Nanobody mutations at the surface of a bacterial GAF domain-containing protein

Target, a bacterial GAF domain-containing protein: MHALHFSASDKAALYREVLPQIESVVADEADWVANLANTAAVLKEAFGWFWVGFYLVDTRSDELVLAPFQGPLACTRIPFGRGVCGQAWAKGETVVVKDVNAHPDHIACSSLSRSEIVVPLFSDGRCIGVLDADSEHLAQFDETDALYLGELAKILEKRFEASRQAV

Starting nanobody (VHH): QVQLVESGGALVQPGGSLRLSCAASGFTFSEYIMSWYRQAPGKEREWVAAISPRSGGTSYEDSVKGRFTISRDDARNTVYLQMNSLKPEDTAVYYCARIALRNGKYQRYWGQGTQVTVSS

Modelled complex:
């Protein structure tokens, strides 16, 4: 198991330190849930965001269902198209919200959240879930976060494909 | 191989209605989110609505909510957009879309589009 280290103060540089470490950690583990849990833990430790975690698509209920996360209690189910997470799912694209209180369809799972980024994950062109990060600060997330969390999503998508083959 | 063919665009007066159709082929239609986008002259293409696979959950851009209804017929591989109470700002080319894997990356695949013009 790798010891984690984070030395950079610049956001882009921090992502460039962190992503290879996440990639190494998840490569050593075949279990999808374990890899999501460790990914959330690394991101929380490195960036200190208020909340970071995953929701996974349940096609039977047409909902995003809470998966591994770090932070306070969250909504357990989010309908298709609702909230920032449901919108990222419906659009199939990353959504960056600079002020959640100005966002027209914000679901207030926590009153302390002020900004949010949601990045969808795919398998065979189908959205399988989202990565969600929330900050108590306005405009915490920007194009740099979208770029690097999009790269992280690709790493996790490969591990999802590997976990399907293990079944 | 993937093909999306939009139809039903026309010239209509403000307050009028139109139904757009998008015939899909070359993929297992029932397994994909289907979306409508639109592009007005000189503007970027914007998302309008999406419908989830199989269960029919829907999501709309705020400016069309309550006026537009997206639906799908999985037996006919067709997605629809019912547009009511049309306004001049709805004038655009309308595209249906899905995400596809191209050159190792997930990108949107669009049809050729259908022109909707709302003018008196």
């Amino acid at each position: 198991m790798h010891a984690l280290h984070f030395s950079a103060s610049d956001k882009a540089a921090l992502y460039r330190e962190v992503l290879p470490q996440i990639e190494s950690v998840v490569a050593d583990e075949a279990d999808w849930v374990a890899n999501l849990a460790n990914t959330a833990a690394v991101l929380k430790e490195a960036f200190g965001w208020f909340w970071v975690g995953f929701y996974l698509v349940d096609t039977r209920s047409d909902e995003l269902v809470l998966a591994p996360f770090q932070g306070p209690l969250a909504c357990t189910r989010i309908p298709f198209g609702r909230g920032v997470c449901g919108q990222a799912w419906a659009k199939g694209e990353t959504v960056v919200v600079k002020d959640v209180n100005a966002h027209p369809d914000h679901i207030a799972c926590s009153s302390l959240s002020r900004s949010e980024i949601v990045v969808p994950l795919f398998s065979d062109g189908r959205c399988i879930g989202v990565l969600d990060a929330d900050s108590e600060h306005l405009a915490q997330f920007d194009e740099t976060d979208a770029l690097y969390l999009g790269e992280l999503a690709k790493i996790l998508e490969k591990r999802f494909e590997a976990s399907r083959q293990a079944v | 191989q993937v093909q999306l063919v939009e139809s039903g665009g026309a010239l209509v007066q403000p307050g009028g209605s139109l139904r757009l159709s998008c015939a899909a082929s070359g993929f297992t239609f029932s397994e994909y989110i289907m979306s409508w986008y639109r592009q007005a002259p000189g503007k970027e293409r914007e998302w309008v609505a999406a419908i989830s696979p199989r269960s029919g959950g829907t999501s709309y851009e705020d400016s069309v909510k309550g006026r537009f209804t997206i639906s799908r017929d999985d037996a006919r591989n067709t997605v629809y957009l019912q547009m009511n109470s049309l306004k001049p700002e709805d004038t655009a080319v309308y595209y249906c879309a899905r995400i596809a894997l191209r050159n190792g990356k997930y990108q949107r695949y669009w049809g050729q589009g259908t022109q909707v013009t709302v003018s008196s």

The site on the target ran from an acidic patch at Asp62 and Glu63, past Phe80 and the Trp89–Glu93 stretch, to Phe122–Arg126 and Glu157. At the start, the nanobody's CDR2 met target Asp62, CDR1 reached target Phe80 and Arg126, and CDR3 lay against target Glu93 and Phe122. Numbering is sequential along each chain and follows no antibody scheme. All structures and binding effects here were computed, not measured.

1. I33Q, in CDR1, was predicted to bind better and was kept. The isoleucine had rested against target Phe80 and Trp89, whereas glutamine hydrogen-bonded to the backbone of target Trp89 and Ala90. Despite the nearby rings, this spot apparently rewarded an amide able to pair with exposed main-chain groups. In CDR3, Ile99 and Arg102 gained contacts while Tyr106 lost some.

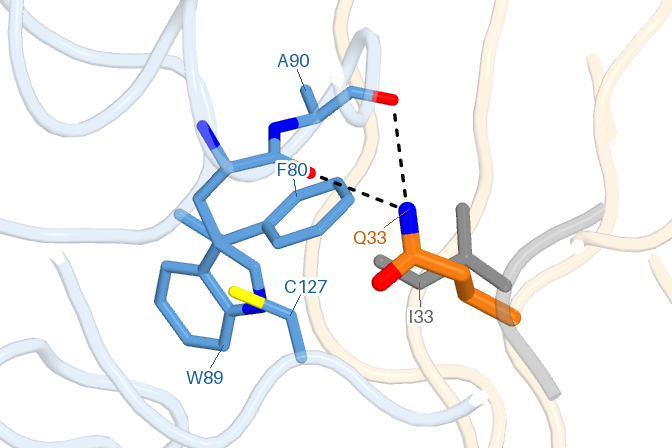
I33Q beside target Phe80, Trp89 and Ala90, with the old side chain gray, the new one orange and target residues blue. The close-ups each come from a single predicted structure, whose polar contacts are dashed; only those that persist from model to model count as bonds in the text.

2. Y32F with R102H gave a poorer predicted binder than the I33Q design. Without its hydroxyl, CDR1 residue 32 still touched target Gly125 and Arg126 but lost its hydrogen bond to the target Asp124 backbone. In CDR3, His102 gave up arginine's contact with target Phe122 and salt bridge to target Glu157. Either loss could have mattered.

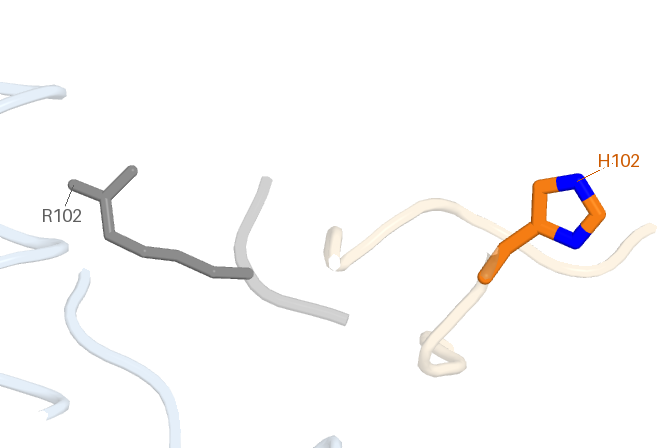
R102H, with the old binder laid onto the new pose and no target residue close enough to draw.

3. E31L, Q33V, G56S and G57R together were expected to reduce affinity greatly. In CDR2, Arg57 engaged target Ser61, Asp62 and Phe80, while Ser56 remained peripheral. In CDR1, however, Leu31 lost the salt bridge to target Arg126, and Val33 lost glutamine's hydrogen bonds. These polar losses may have outweighed any gain.

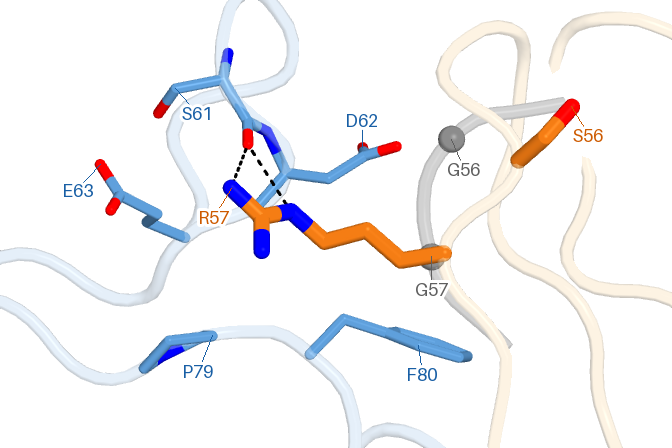
G57R and G56S near target Ser61, Asp62, Glu63 and Phe80.

4. The Q33V, N103D mutant was predicted to bind worse. Binder Val33 touched target Phe80, but its side chain could not hydrogen-bond to target Trp89 or Ala90. CDR3 residue 103 made no lasting contact in either form, although neighbouring Arg102 let go of target Phe122 and Glu157, so the valine was not the only suspect.

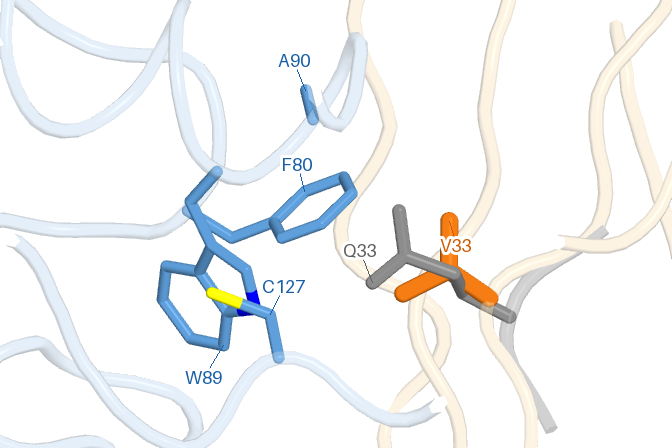
Q33V beside target Phe80, Trp89 and Ala90.

5. N103Y alone was expected to reduce affinity. Neither side chain settled against the target. Binder Arg102 lost its packing against target Glu157, and framework Tyr37 gained a hydrogen bond to target Glu93. These contacts did not clearly explain the result.

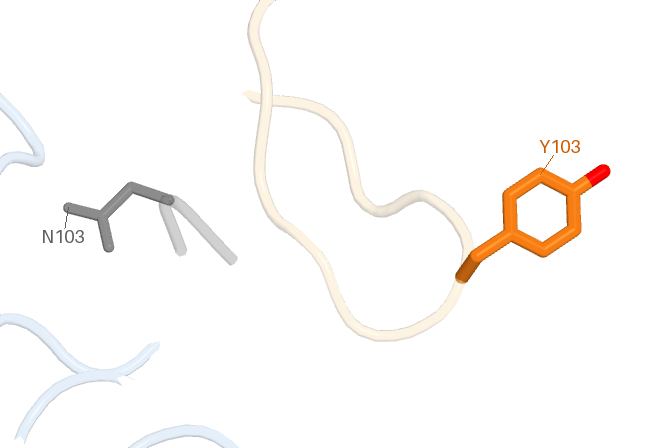
N103Y, with the old binder laid onto the new pose and no target residue near enough to show.

6. S52M with S59T, both in CDR2, made a far poorer predicted binder. Binder Met52 spread across target Asp62, Phe80 and Trp89, and binder Thr59 settled against target Phe80 and Gly81. Yet the hydrogen bond from binder Ser52 to target Asp62 vanished, as did binder Arg102's contacts. Extra packing seemingly could not replace those interactions.

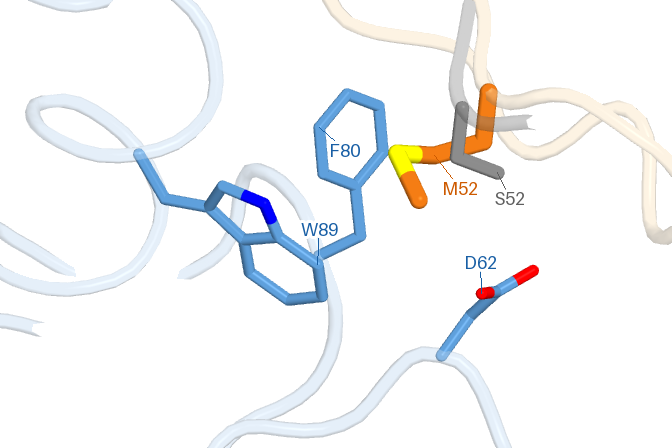
S52M among target Asp62, Phe80 and Trp89.

7. I99V, in CDR3, was predicted to bind much worse. Isoleucine had fitted against target Phe122 and Gly125, which the shorter valine only grazed. So large a penalty for one carbon suggested that close nonpolar packing mattered here.

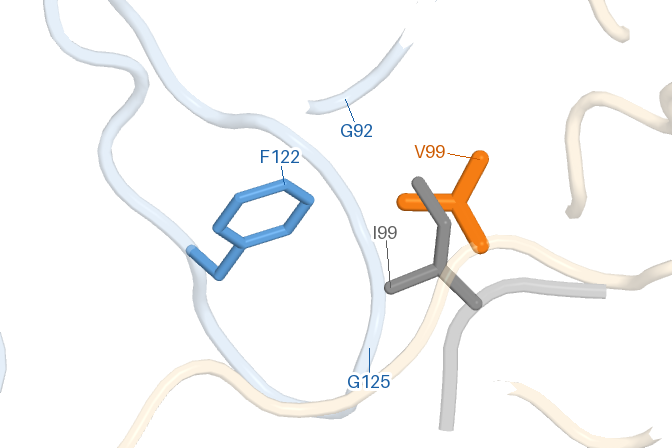
I99V beside target Gly92, Phe122 and Gly125.

8. N103M with R108N, both in CDR3, was expected to reduce affinity sharply. Binder Met103 found target Lys154, but binder Asn108 held on to nothing. Arginine there had hydrogen-bonded to the backbone of target Lys91 and Gly92 and paired with target Glu93. Losing its reach and charge was the likelier cause, though this was not isolated.

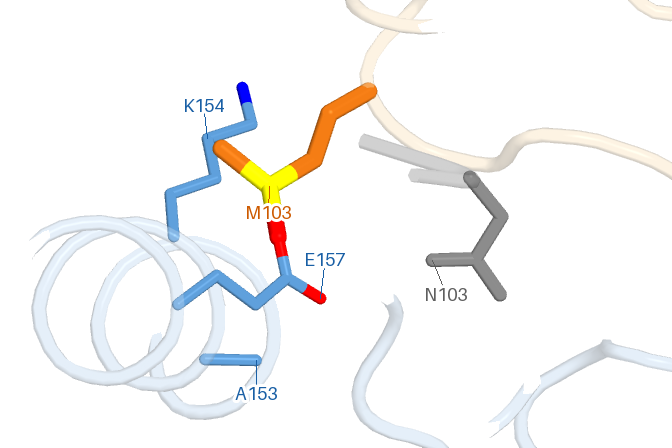
N103M near target Ala153, Lys154 and Glu157, with the old binder laid onto the new pose.

9. R54S, S55T, G57R and A100G, added to I33Q, were expected to enhance affinity, and this became the best design so far. Binder residues 54 and 55 had lacked stable contacts in the I33Q design. Now both hydrogen-bonded to target Asp62, and the new serine also bonded to the target Thr59 backbone. Where glycine had offered only a main-chain bond, binder Arg57 lay along target Asp62, Pro79 and Phe80, bonded to the backbone of target Ser61 and Asp62, and formed a salt bridge with target Glu63. Binder residue 100 stayed marginal. Hydroxyls and a long cation plausibly suited this acidic patch, though the credit belonged to the set.

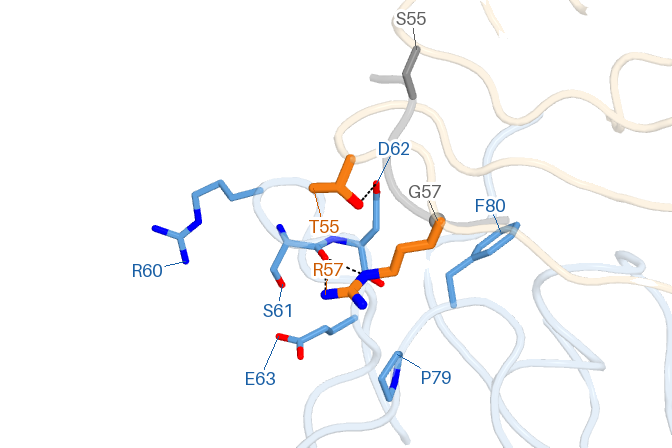
G57R and S55T with target Ser61, Asp62, Glu63, Pro79 and Phe80.

10. L101T with Y106R gave a better predicted binder still, and both CDR3 mutations were carried forward. Binder residue 101 went from glancing contact to none that persisted. Binder Arg106 replaced a tyrosine that had by then disengaged, and it hydrogen-bonded to the target Pro120 backbone, leaned on target Phe122 and paired with target Glu157. An aromatic ring beside an acid is a natural setting for arginine, making this the likelier contributor. Binder Arg108 also regained its salt bridge to target Glu93.

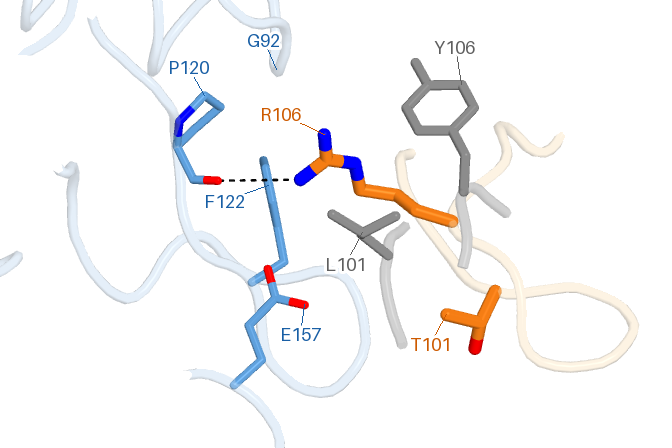
Y106R and L101T with target Pro120, Phe122 and Glu157.

11. S52K with S54T was predicted to bind far worse than the best design so far. Binder Lys52 exchanged serine's hydrogen bond to target Asp62 for a salt bridge and reached target Trp89. Meanwhile binder Thr54 lost the bonds to target Thr59 and Asp62, and binder Gln33 lost those to target Trp89. The long lysine may have crowded its neighbours despite its complementary charge.

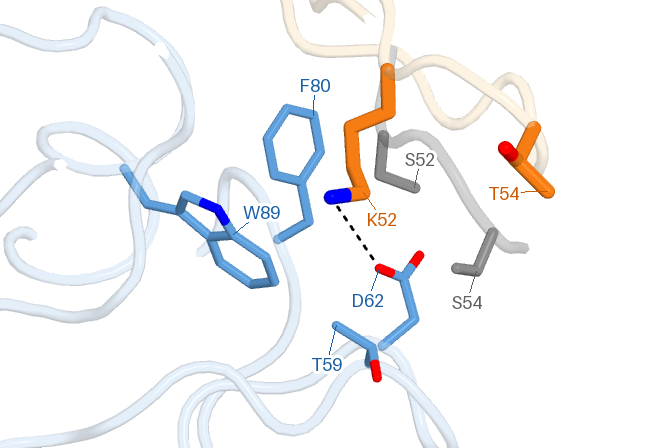
S52K and S54T near target Thr59, Asp62, Phe80 and Trp89.

12. P53I, T55H, R106F and R108Y produced a much poorer predicted binder. In CDR2, Ile53 only brushed the surface, and His55 traded a side-chain bond to target Asp62 for one to the target Arg60 backbone. Neither new CDR3 ring stayed in contact, so the salt bridges to target Glu157 and Glu93 disappeared. Binder Arg57 also lost its bridge to target Glu63. The missing charge pairs probably accounted for much of the decline.

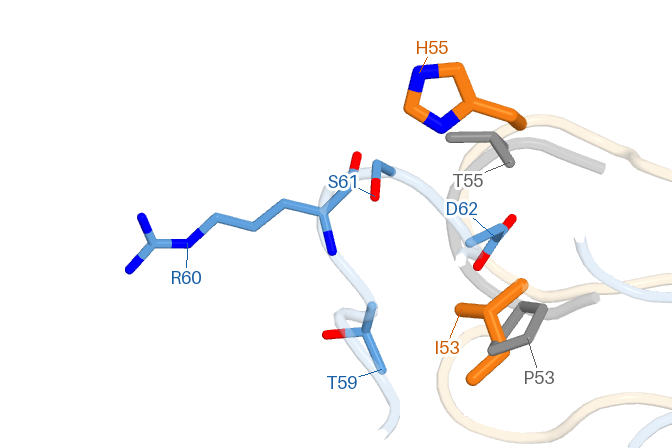
T55H and P53I beside target Thr59, Arg60, Ser61 and Asp62.

13. A50F, S52N, G100N and R106N were expected to reduce affinity severely. Previously, binder Ala50 and Ser52 had sat against target Phe80, binder Gly100 had skimmed target Gly125, and binder Arg106 had paired with target Glu157. The mutant could not be placed reliably on the target, leaving no new contacts to interpret.

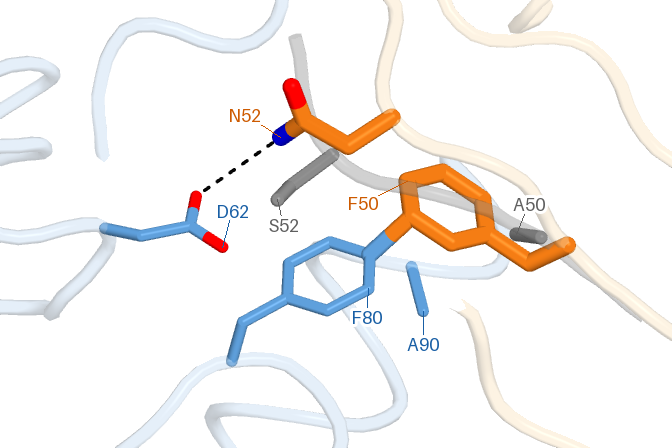
A50F and S52N with target Asp62, Phe80 and Ala90.

14. R57N was predicted to bind worse. Asparagine still hydrogen-bonded to target Asp62 and touched target Phe80, but no longer reached target Ser61, Pro79 or Glu63. This single mutation argued that arginine's length and charge contributed in their own right.

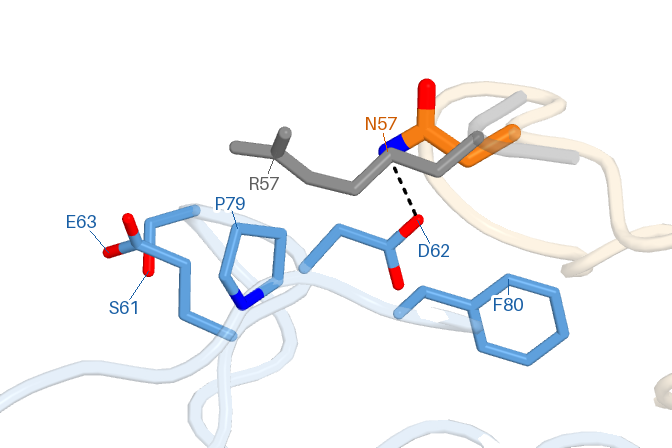
R57N with target Ser61, Asp62, Glu63, Pro79 and Phe80.

15. I99Q gave a poorer predicted binder. Glutamine kept contact with target Phe122 but lost target Gly125, again suggesting that isoleucine fitted best. Binder Arg102 moved onto target Pro120, Phe122 and Ala153 as binder Arg106 slipped off that phenylalanine, without making up the difference.

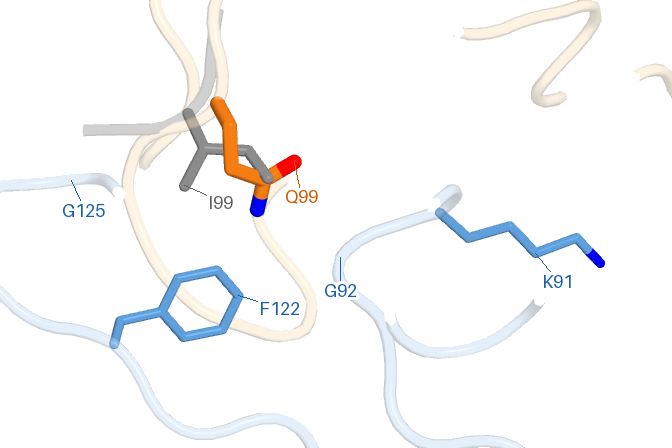
I99Q near target Gly92, Phe122 and Gly125.

16. I99R with R108Q was expected to reduce affinity. Binder Arg99 touched target Phe122 and bonded to the target Gly92 backbone but left target Gly125. Binder Gln108 lost the links to target Lys91, Gly92 and Glu93. The new arginine seemed only a partial substitute for the old one.

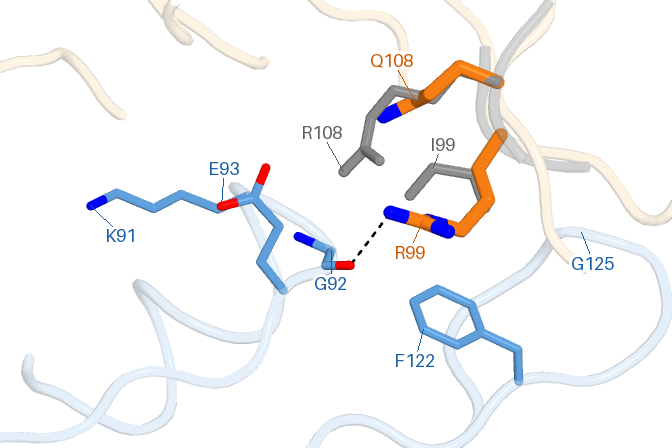
I99R and R108Q with target Lys91, Gly92, Glu93, Phe122 and Gly125.

The best design overall was mutant 10, which carried I33Q, R54S, S55T, G57R, A100G, L101T and Y106R. It was predicted to bind far better than the starting nanobody, with a confidently modelled interface.

Its sequence: QVQLVESGGALVQPGGSLRLSCAASGFTFSEYQMSWYRQAPGKEREWVAAISPSTGRTSYEDSVKGRFTISRDDARNTVYLQMNSLKPEDTAVYYCARIGTRNGKRQRYWGQGTQVTVSS

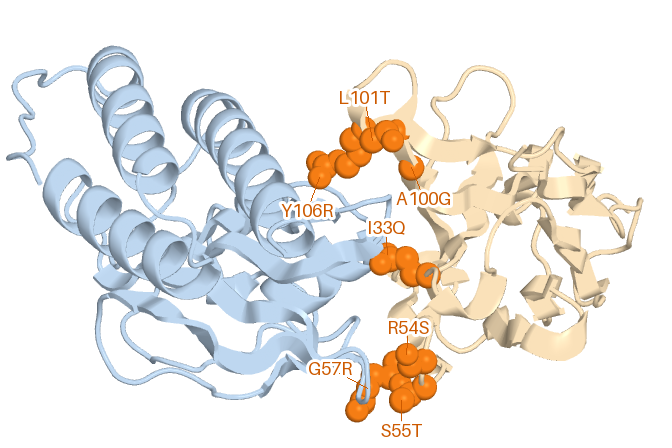
The whole final complex, with the target pale blue, the binder pale orange and side chains that differ from the start as orange spheres.

Against this target, the predictions favored arginines at binder positions 57, 106 and 108, facing target Glu63, Glu157 and Glu93 respectively, each also bonding to target backbone. Only position 57 was tested alone. They favored small hydroxyl residues at binder positions 52, 54 and 55 around target Asp62, glutamine at 33 beside target Trp89, and isoleucine at 99 against target Phe122 and Gly125. Binder Glu31 and Tyr32 held target Arg126 and the Asp124 backbone, while binder Trp47 and Ala50 covered target Ala90. The predictions disfavored replacing binder Ile99 or putting tyrosine at 103, and combined mutations also warned against enlarging binder residue 52 or exchanging salt bridges and hydrogen bonds for nonpolar bulk.